Nanobody substitutions against a Hyphomicrobiales response regulator

The surface this nanobody covers on its target, a response regulator from Hyphomicrobiales, joins the N-terminal stretch to a helix end and a proline-containing loop much later in the chain. It mixes nonpolar side chains with polar and acidic ones. All structures and outcomes here come from computer prediction, and none from experiment.

Target sequence: MRTIDMSALSVLVADPNPYMVKIIRAMLRGYGITTIHEATDGAVALEAFKIHNVDIAIVDYALTTLNGIELTELLRGDEGSAHRYVPIIMLSAYTEKKRVVTARDAGITEFLRKPLCARDLYMRLLEVIENPRPFVQSAKYFGPDRRRQPDSNYADIERRAENTDDGFDSIHA

Starting nanobody sequence: QVQLQESGGGLVQPGGSLRLSCAASGTIPSKNPMGWYRQAPGKERELVASIFSNKLTIYAESVEGRFTISRDNVKNTLYLQMNSLKPEDTAMYYCRDEQRDSWGQGTQVTVSS

Folding the sequences together gives this model.
């Protein structure tokens, strides 16, 4: 496993459960990240992008006020703003196929299933940092190139889960 | 569309130094991830160094400690300082805007005694 110095990163953590925010913050601090912005609803998260320089966002699917999908769509649609390109790692306890496809189509960078372990989150951060996907624009989409992720942990796991007819019970990063 | 142009390559003896430059024809947002890649004859293109969010630098193991990537956002230029050059560093070197998947045309670096 390759280790990099992440200490200069500014990360936003948005989760409606404040205990989950604390857990994720502890993981991030364990990686050496000290600039951590926290939000428990989507409106506070959106405001954080306006106030702070956010390099990577970790966003729960089921945020209140603006859910994770709506937040992502607002960020990707904000033409002329640097936030438009922010990598977004979306977290969810629920990984049914429709939910995952909806998140991908909103323009998320990576999708992770809860519960998380520190190693899985670390490896996803590494993927975002070391293998950034180019962004593409079409009439109805702006976000990471979905076609250029054949074997990433996110895409590989999602493809295997999508091959079952039962919906998504479990996906590991 | 922003175009990238590499320069600074050439012939150098082992142990020598070169500084590559990658000039952009327009403004590249300072947080766009940028990288240097190389391709030796008969080999696949490989990452040499990259810079994420204008903050984090990443190096291939084979060049760590010898090469330094840097970026001047005022001049809109990406640099690769290459020290202690070895014959295995001989390759065509390319810069890339990772966000837009834009590549330069390349500059040749040849290290031979």

Residues are numbered sequentially along each chain, without an antibody numbering scheme. Every substitution is in the nanobody, and each variant is built from and compared with the parent, the best design so far.

1. Claim: the CDR2 variant S53N/K55E/Y59Q and the parent bind about equally. True or false? Result: False; the variant is predicted to bind worse. The nanobody's Lys55 forms a salt bridge with target Asp55 and a hydrogen bond to the backbone of target Ala8. Glutamate loses both and brings like charges together, a plausible cause. The new asparagine still hydrogen-bonds to Asp55 but loses serine's packing, while Gln59 keeps its backbone bond to target Arg2.

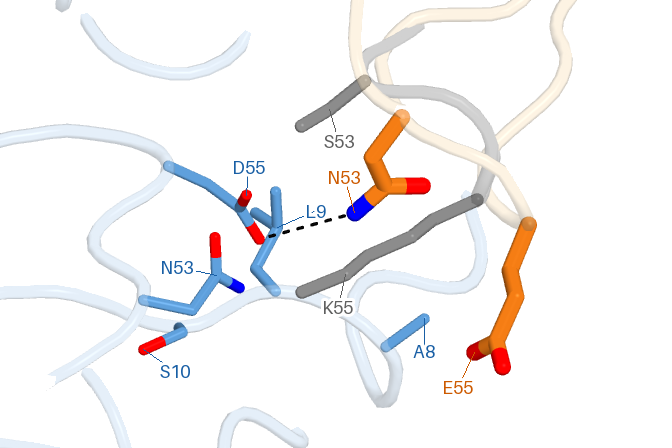
K55E and S53N near target Ala8, Asn53 and Asp55, with old side chains gray, new ones orange and target residues blue. Dashes in these pictures mark polar contacts in a single prediction; some don't hold up in repeat predictions, and the text doesn't count them.

2. Is it true that P29Y/Q99F would leave binding unaffected? Result: No, predicted binding rises. In CDR3, Phe99 keeps glutamine's packing on target Tyr85 and Phe135 and its backbone hydrogen bond with Phe135, and also reaches target Pro87 and Pro132. A ring plausibly suits this patch of rings, although the nanobody's Lys31 and Lys55 each lose a polar contact. Position 29 in CDR1 makes no steady contact before or after, but cannot be ruled out. This variant becomes the parent.

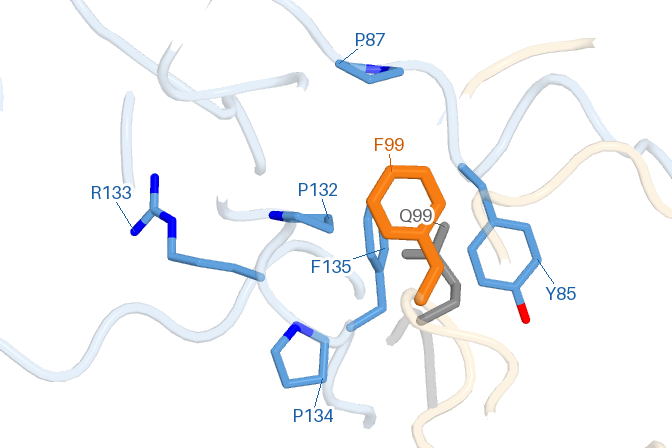
Q99F beside target Tyr85, Pro87, Pro132 and Phe135.

3. If N32D/L56Y/R100M were the only difference from the parent, would binding remain the same? Result: No, it is predicted to fall sharply. In the parent, Asn32 in CDR1 and Arg100 in CDR3 rest on target Tyr85, and Leu56 in CDR2 sits against target Ile4, Leu9 and Ile129. Tyrosine may be too bulky there, but the variant cannot be placed reliably, so its contacts offer no explanation.

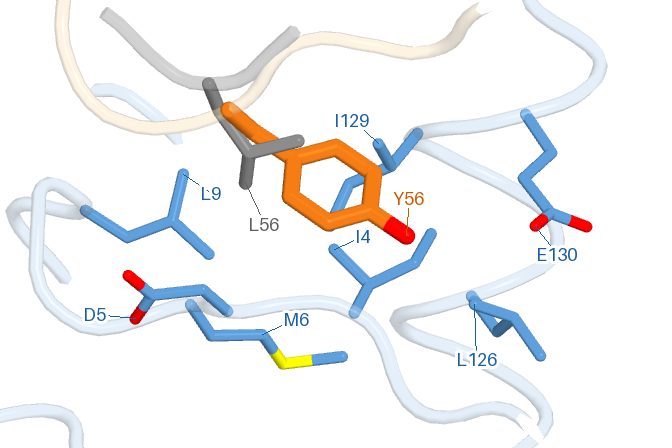
L56Y overlaid on the parent's pose, near target Ile4, Leu9 and Ile129.

4. Claim: P33L/F52Y/L56R binds about as well as the parent. True or false? Result: False; predicted binding is far worse, with no dependable binding position. The parent's Pro33 in CDR1 lies on target Pro132, and its Phe52 in CDR2 contacts target Leu9, Ile56, Val128 and Ile129, next to the nanobody's Leu56. Adding a hydroxyl and a charge to this nonpolar patch could be costly, as could losing proline's rigidity.

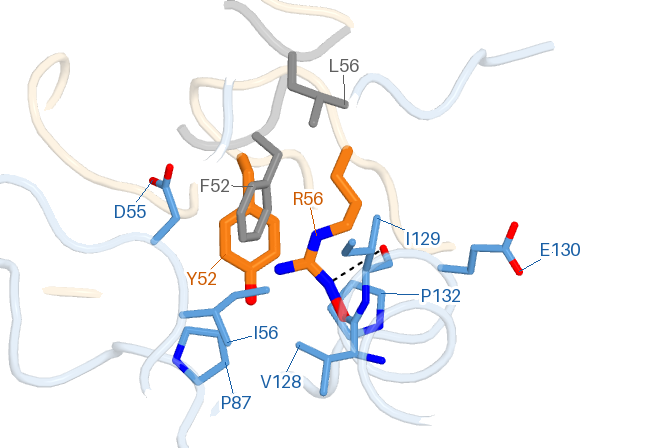
F52Y and L56R near target Ile56, Pro87, Val128 and Ile129.

5. Is it true that N54G would leave binding unaffected? Result: No, predicted binding rises greatly. Neither residue at this CDR2 position touches the target steadily. Yet neighbouring Lys55 regains its hydrogen bond to target Ala8 and its packing on target Asp55, and the nanobody's Tyr29 now meets target Tyr85. Glycine permits backbone angles that strain other residues, so it may let the loop settle more comfortably. This variant becomes the parent.

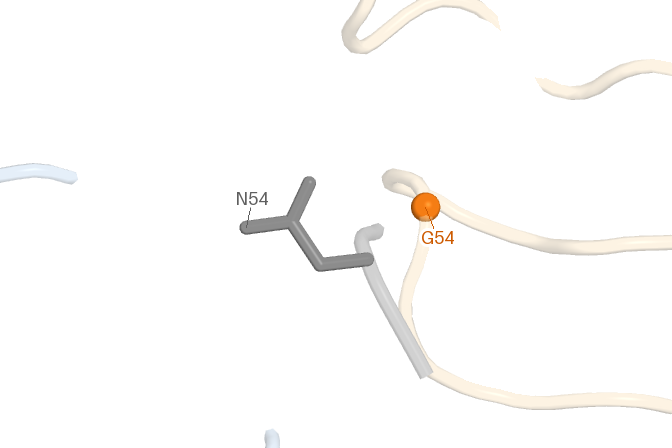
N54G, with no target residue close enough to be drawn.

6. With K55F/I58L/Y59W as the only change, would binding remain the same? Result: No, it is predicted to decrease. In CDR2, Phe55 lies against target Ala8 and Leu9 but can form neither lysine's salt bridge nor its hydrogen bond. Leu58 loses isoleucine's contact with target Ile129, and Trp59 only grazes target Arg2, without the backbone bond. The nanobody's Tyr29 also leaves the target. As in variant 1, losing Lys55 is a likely but unisolated cause.

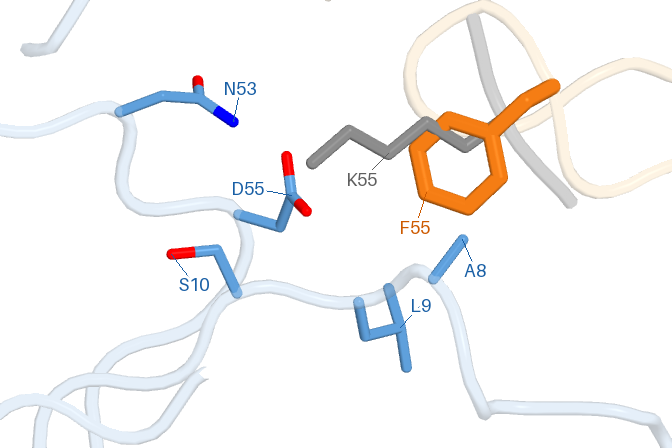
K55F near target Ala8, Leu9 and Asp55.

7. Claim: N32D/F52N/D101Y and the parent bind about equally. True or false? Result: False; the variant is predicted to bind far worse. The parent's Phe52 covers target Leu9, Ile56, Pro87, Val128 and Ile129, a surface that small, polar asparagine seems ill suited to fill. The variant also replaces Asn32, which skims target Tyr85, and CDR3's Asp101, which rests on target Pro134. No trustworthy complex emerges to tell these effects apart.

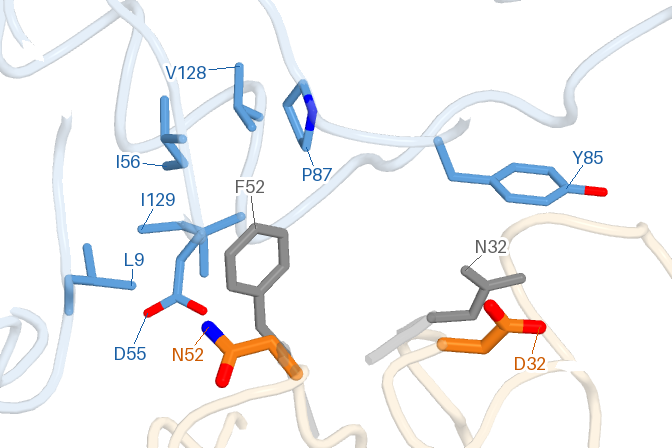
F52N and N32D overlaid on the parent's pose, near target Leu9, Ile56, Tyr85 and Val128.

8. Is it true that K55G/I58S/F99L would leave binding unaffected? Result: No, predicted binding drops steeply. All three side chains shrink. Gly55 has no steady contact, and Ser58 only brushes target Ile4, where isoleucine packed on target Ile4, Ile129 and Glu130. Leu99 keeps target Tyr85 and Phe135 but misses Pro87 and Pro132. A new hydrogen bond from the nanobody's Arg100 to Tyr85 apparently cannot offset these losses.

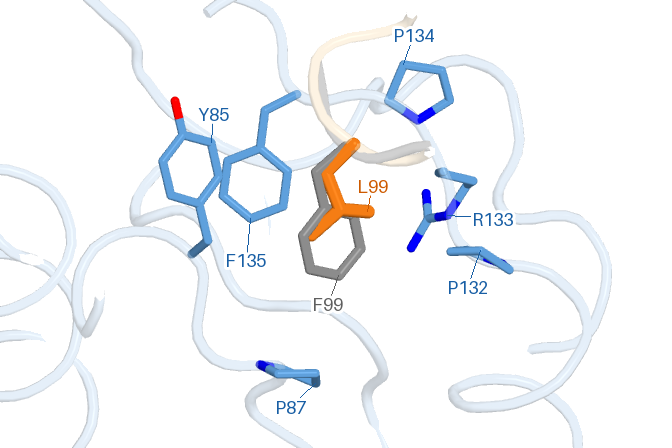
F99L beside target Tyr85, Pro87, Pro132 and Phe135.

9. If L56G/R96Q were the only difference, would binding remain the same? Result: No, a large decrease is predicted, and the variant's placement is uncertain. Glycine removes the side chain that lay against target Met6, Leu9 and Ile129, probably leaving a gap. The parent's Arg96 in CDR3 hardly reaches target Pro134, though it could matter by supporting its own loop.

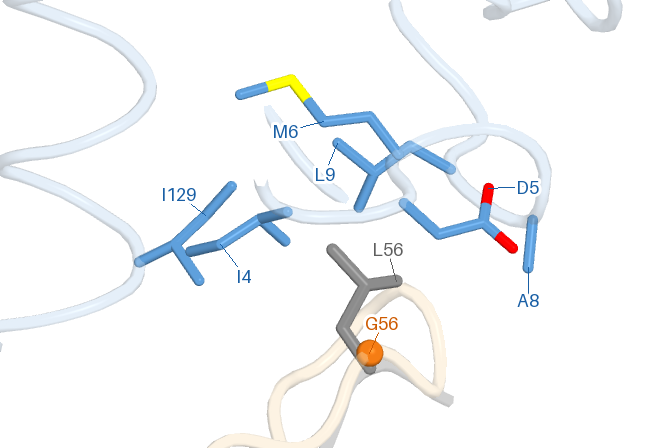
L56G overlaid on the parent's pose, near target Met6, Leu9 and Ile129.

10. Claim: F52W/E98I binds about as well as the parent. True or false? Result: False; it is predicted to bind worse. Trp52 gains target Pro132 but gives up target Leu9 and Ile56. The nanobody's Pro33 loses Pro132, and its Lys55 loses the hydrogen bond to target Ala8, suggesting that the larger ring displaces its neighbours. In CDR3, Ile98 touches Pro132 just as glutamate did.

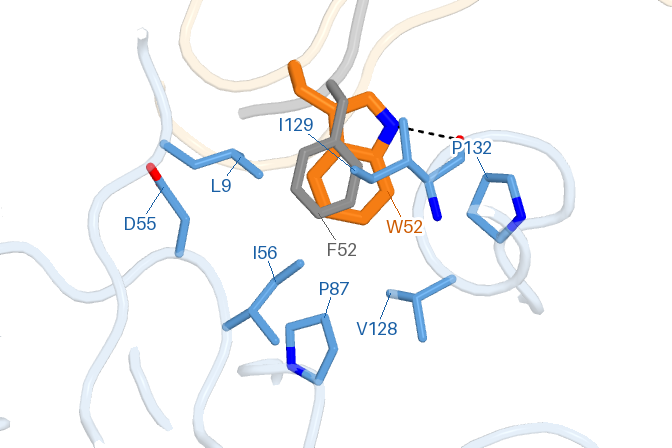
F52W among target Leu9, Ile56, Val128, Ile129 and Pro132.

11. Is it true that N32S would leave binding unaffected? Result: No, predicted binding drops. The nanobody's Asn32 makes only glancing contact with target Tyr85, and serine makes no steady contact. Over in CDR2, however, Ser53 loses its hydrogen bond and packing with target Asp55. Asparagine may therefore help hold the loops in place, which would also fit the poor predictions for both Asp32 variants.

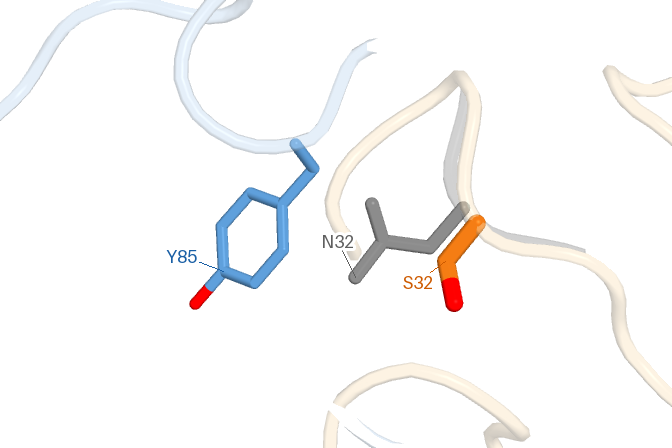
N32S near target Tyr85.

12. With K31E/P33L as the only change, would binding remain the same? Result: No, it is predicted to decrease greatly. In CDR1, Lys31 hydrogen-bonds to target Asn53 and the backbone of target Val54, and forms a salt bridge with target Asp55. Glutamate loses all three, plausibly repelled by the aspartate. Leu33 keeps target Pro132 and adds Ile129, but the nanobody's Phe52 slips off target Val128, so either substitution may contribute.

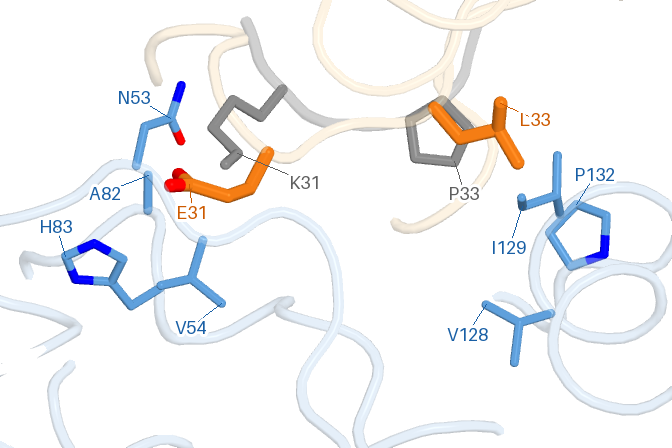
K31E and P33L near target Asn53, Val54, Ile129 and Pro132.

13. Claim: P33L/I58W/F99W and the parent bind about equally. True or false? Result: False; predicted binding is far worse. Leu33 still meets target Pro132, but Trp99 loses that contact and Trp58 loses target Glu130. The nanobody's Phe52 comes away from target Val128 and Ile129. Three larger side chains reaching no new residues suggest crowding.

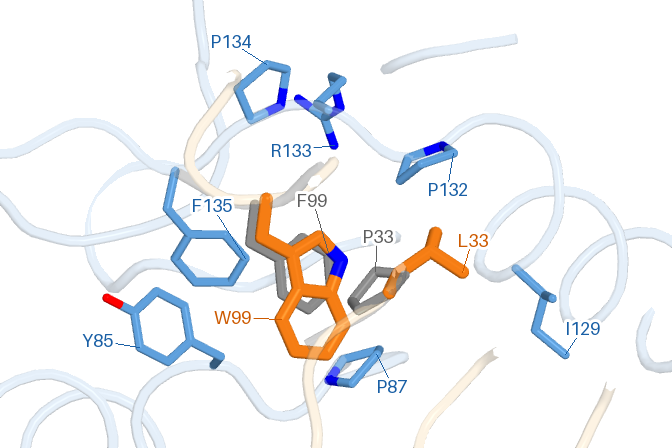
F99W and P33L near target Tyr85, Pro87, Pro132 and Phe135.

14. Is it true that L56V/E98I/F99Y would leave binding unaffected? Result: No, predicted binding rises. Val56 keeps target Leu9 and Ile129 and trades Met6 for Ile4, while the nanobody's Lys55 gains Leu9. Tyr99 retains target Tyr85, Pro132 and Phe135 but loses Pro87. Ile98 may suit the nonpolar Pro132 better than glutamate, though it also appears in the weaker variant 10. The contacts do not single out a cause. This variant becomes the parent.

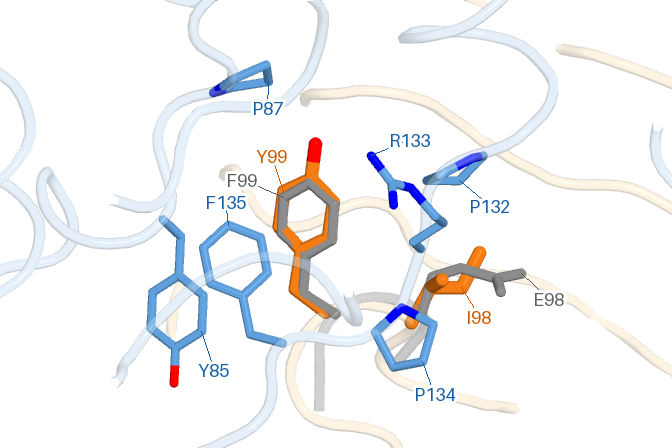
F99Y and E98I beside target Tyr85, Pro132 and Phe135.

15. If Y29F/K31S/Y99Q were the only difference, would binding remain the same? Result: No, it is predicted to decrease. Phe29 keeps target Ala82 and Tyr85 and adds Ser81, but short Ser31 loses lysine's hydrogen bonds to target Asn53 and Val54. Gln99 gains a hydrogen bond to the Tyr85 backbone while losing target Pro132, and the nanobody's Arg100 leaves Tyr85. These losses plausibly outweigh the gains.

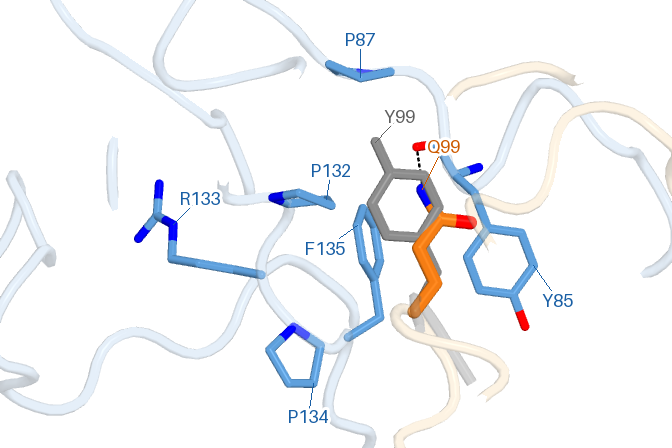
Y99Q beside target Tyr85, Pro132 and Phe135.

The best design overall is variant 14, which carries P29Y/N54G/L56V/E98I/Q99Y relative to the start. Its interface is modelled with confidence, and it is predicted to bind far better than the starting nanobody.

Final nanobody sequence: QVQLQESGGGLVQPGGSLRLSCAASGTIYSKNPMGWYRQAPGKERELVASIFSGKVTIYAESVEGRFTISRDNVKNTLYLQMNSLKPEDTAMYYCRDIYRDSWGQGTQVTVSS

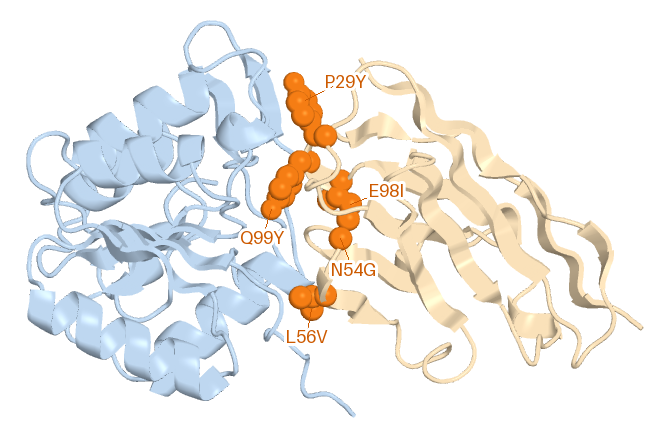
The whole final complex, with the target pale blue, the nanobody pale orange and side chains that differ from the start as orange spheres.

Against the target's nonpolar patch around Leu9 and Ile129, the predictions favor Phe52 in the nanobody, flanked by medium aliphatic side chains such as Val56 and Ile58. Around target Asp55, they favor the hydrogen-bonding Lys31 and Ser53 and the salt bridge from Lys55. Near target Tyr85, Pro132 and Phe135, they favor tyrosine or phenylalanine at nanobody position 99, whose backbone bond to Phe135 persists with every side chain tried. The nanobody's Tyr29, Pro33, Ile98, Arg100 and Asp101 complete that side of the interface.

The predictions also favor Gly54 and Asn32 in the nanobody, the only choices tested singly, probably for their effect on loop shape. They disfavor acidic residues at 31 and 55, tryptophan at 52, 58 or 99, leucine at 33, polar residues at 52, and very small, bulky or charged ones at 56. These warnings come from combined substitutions, so each is an inference.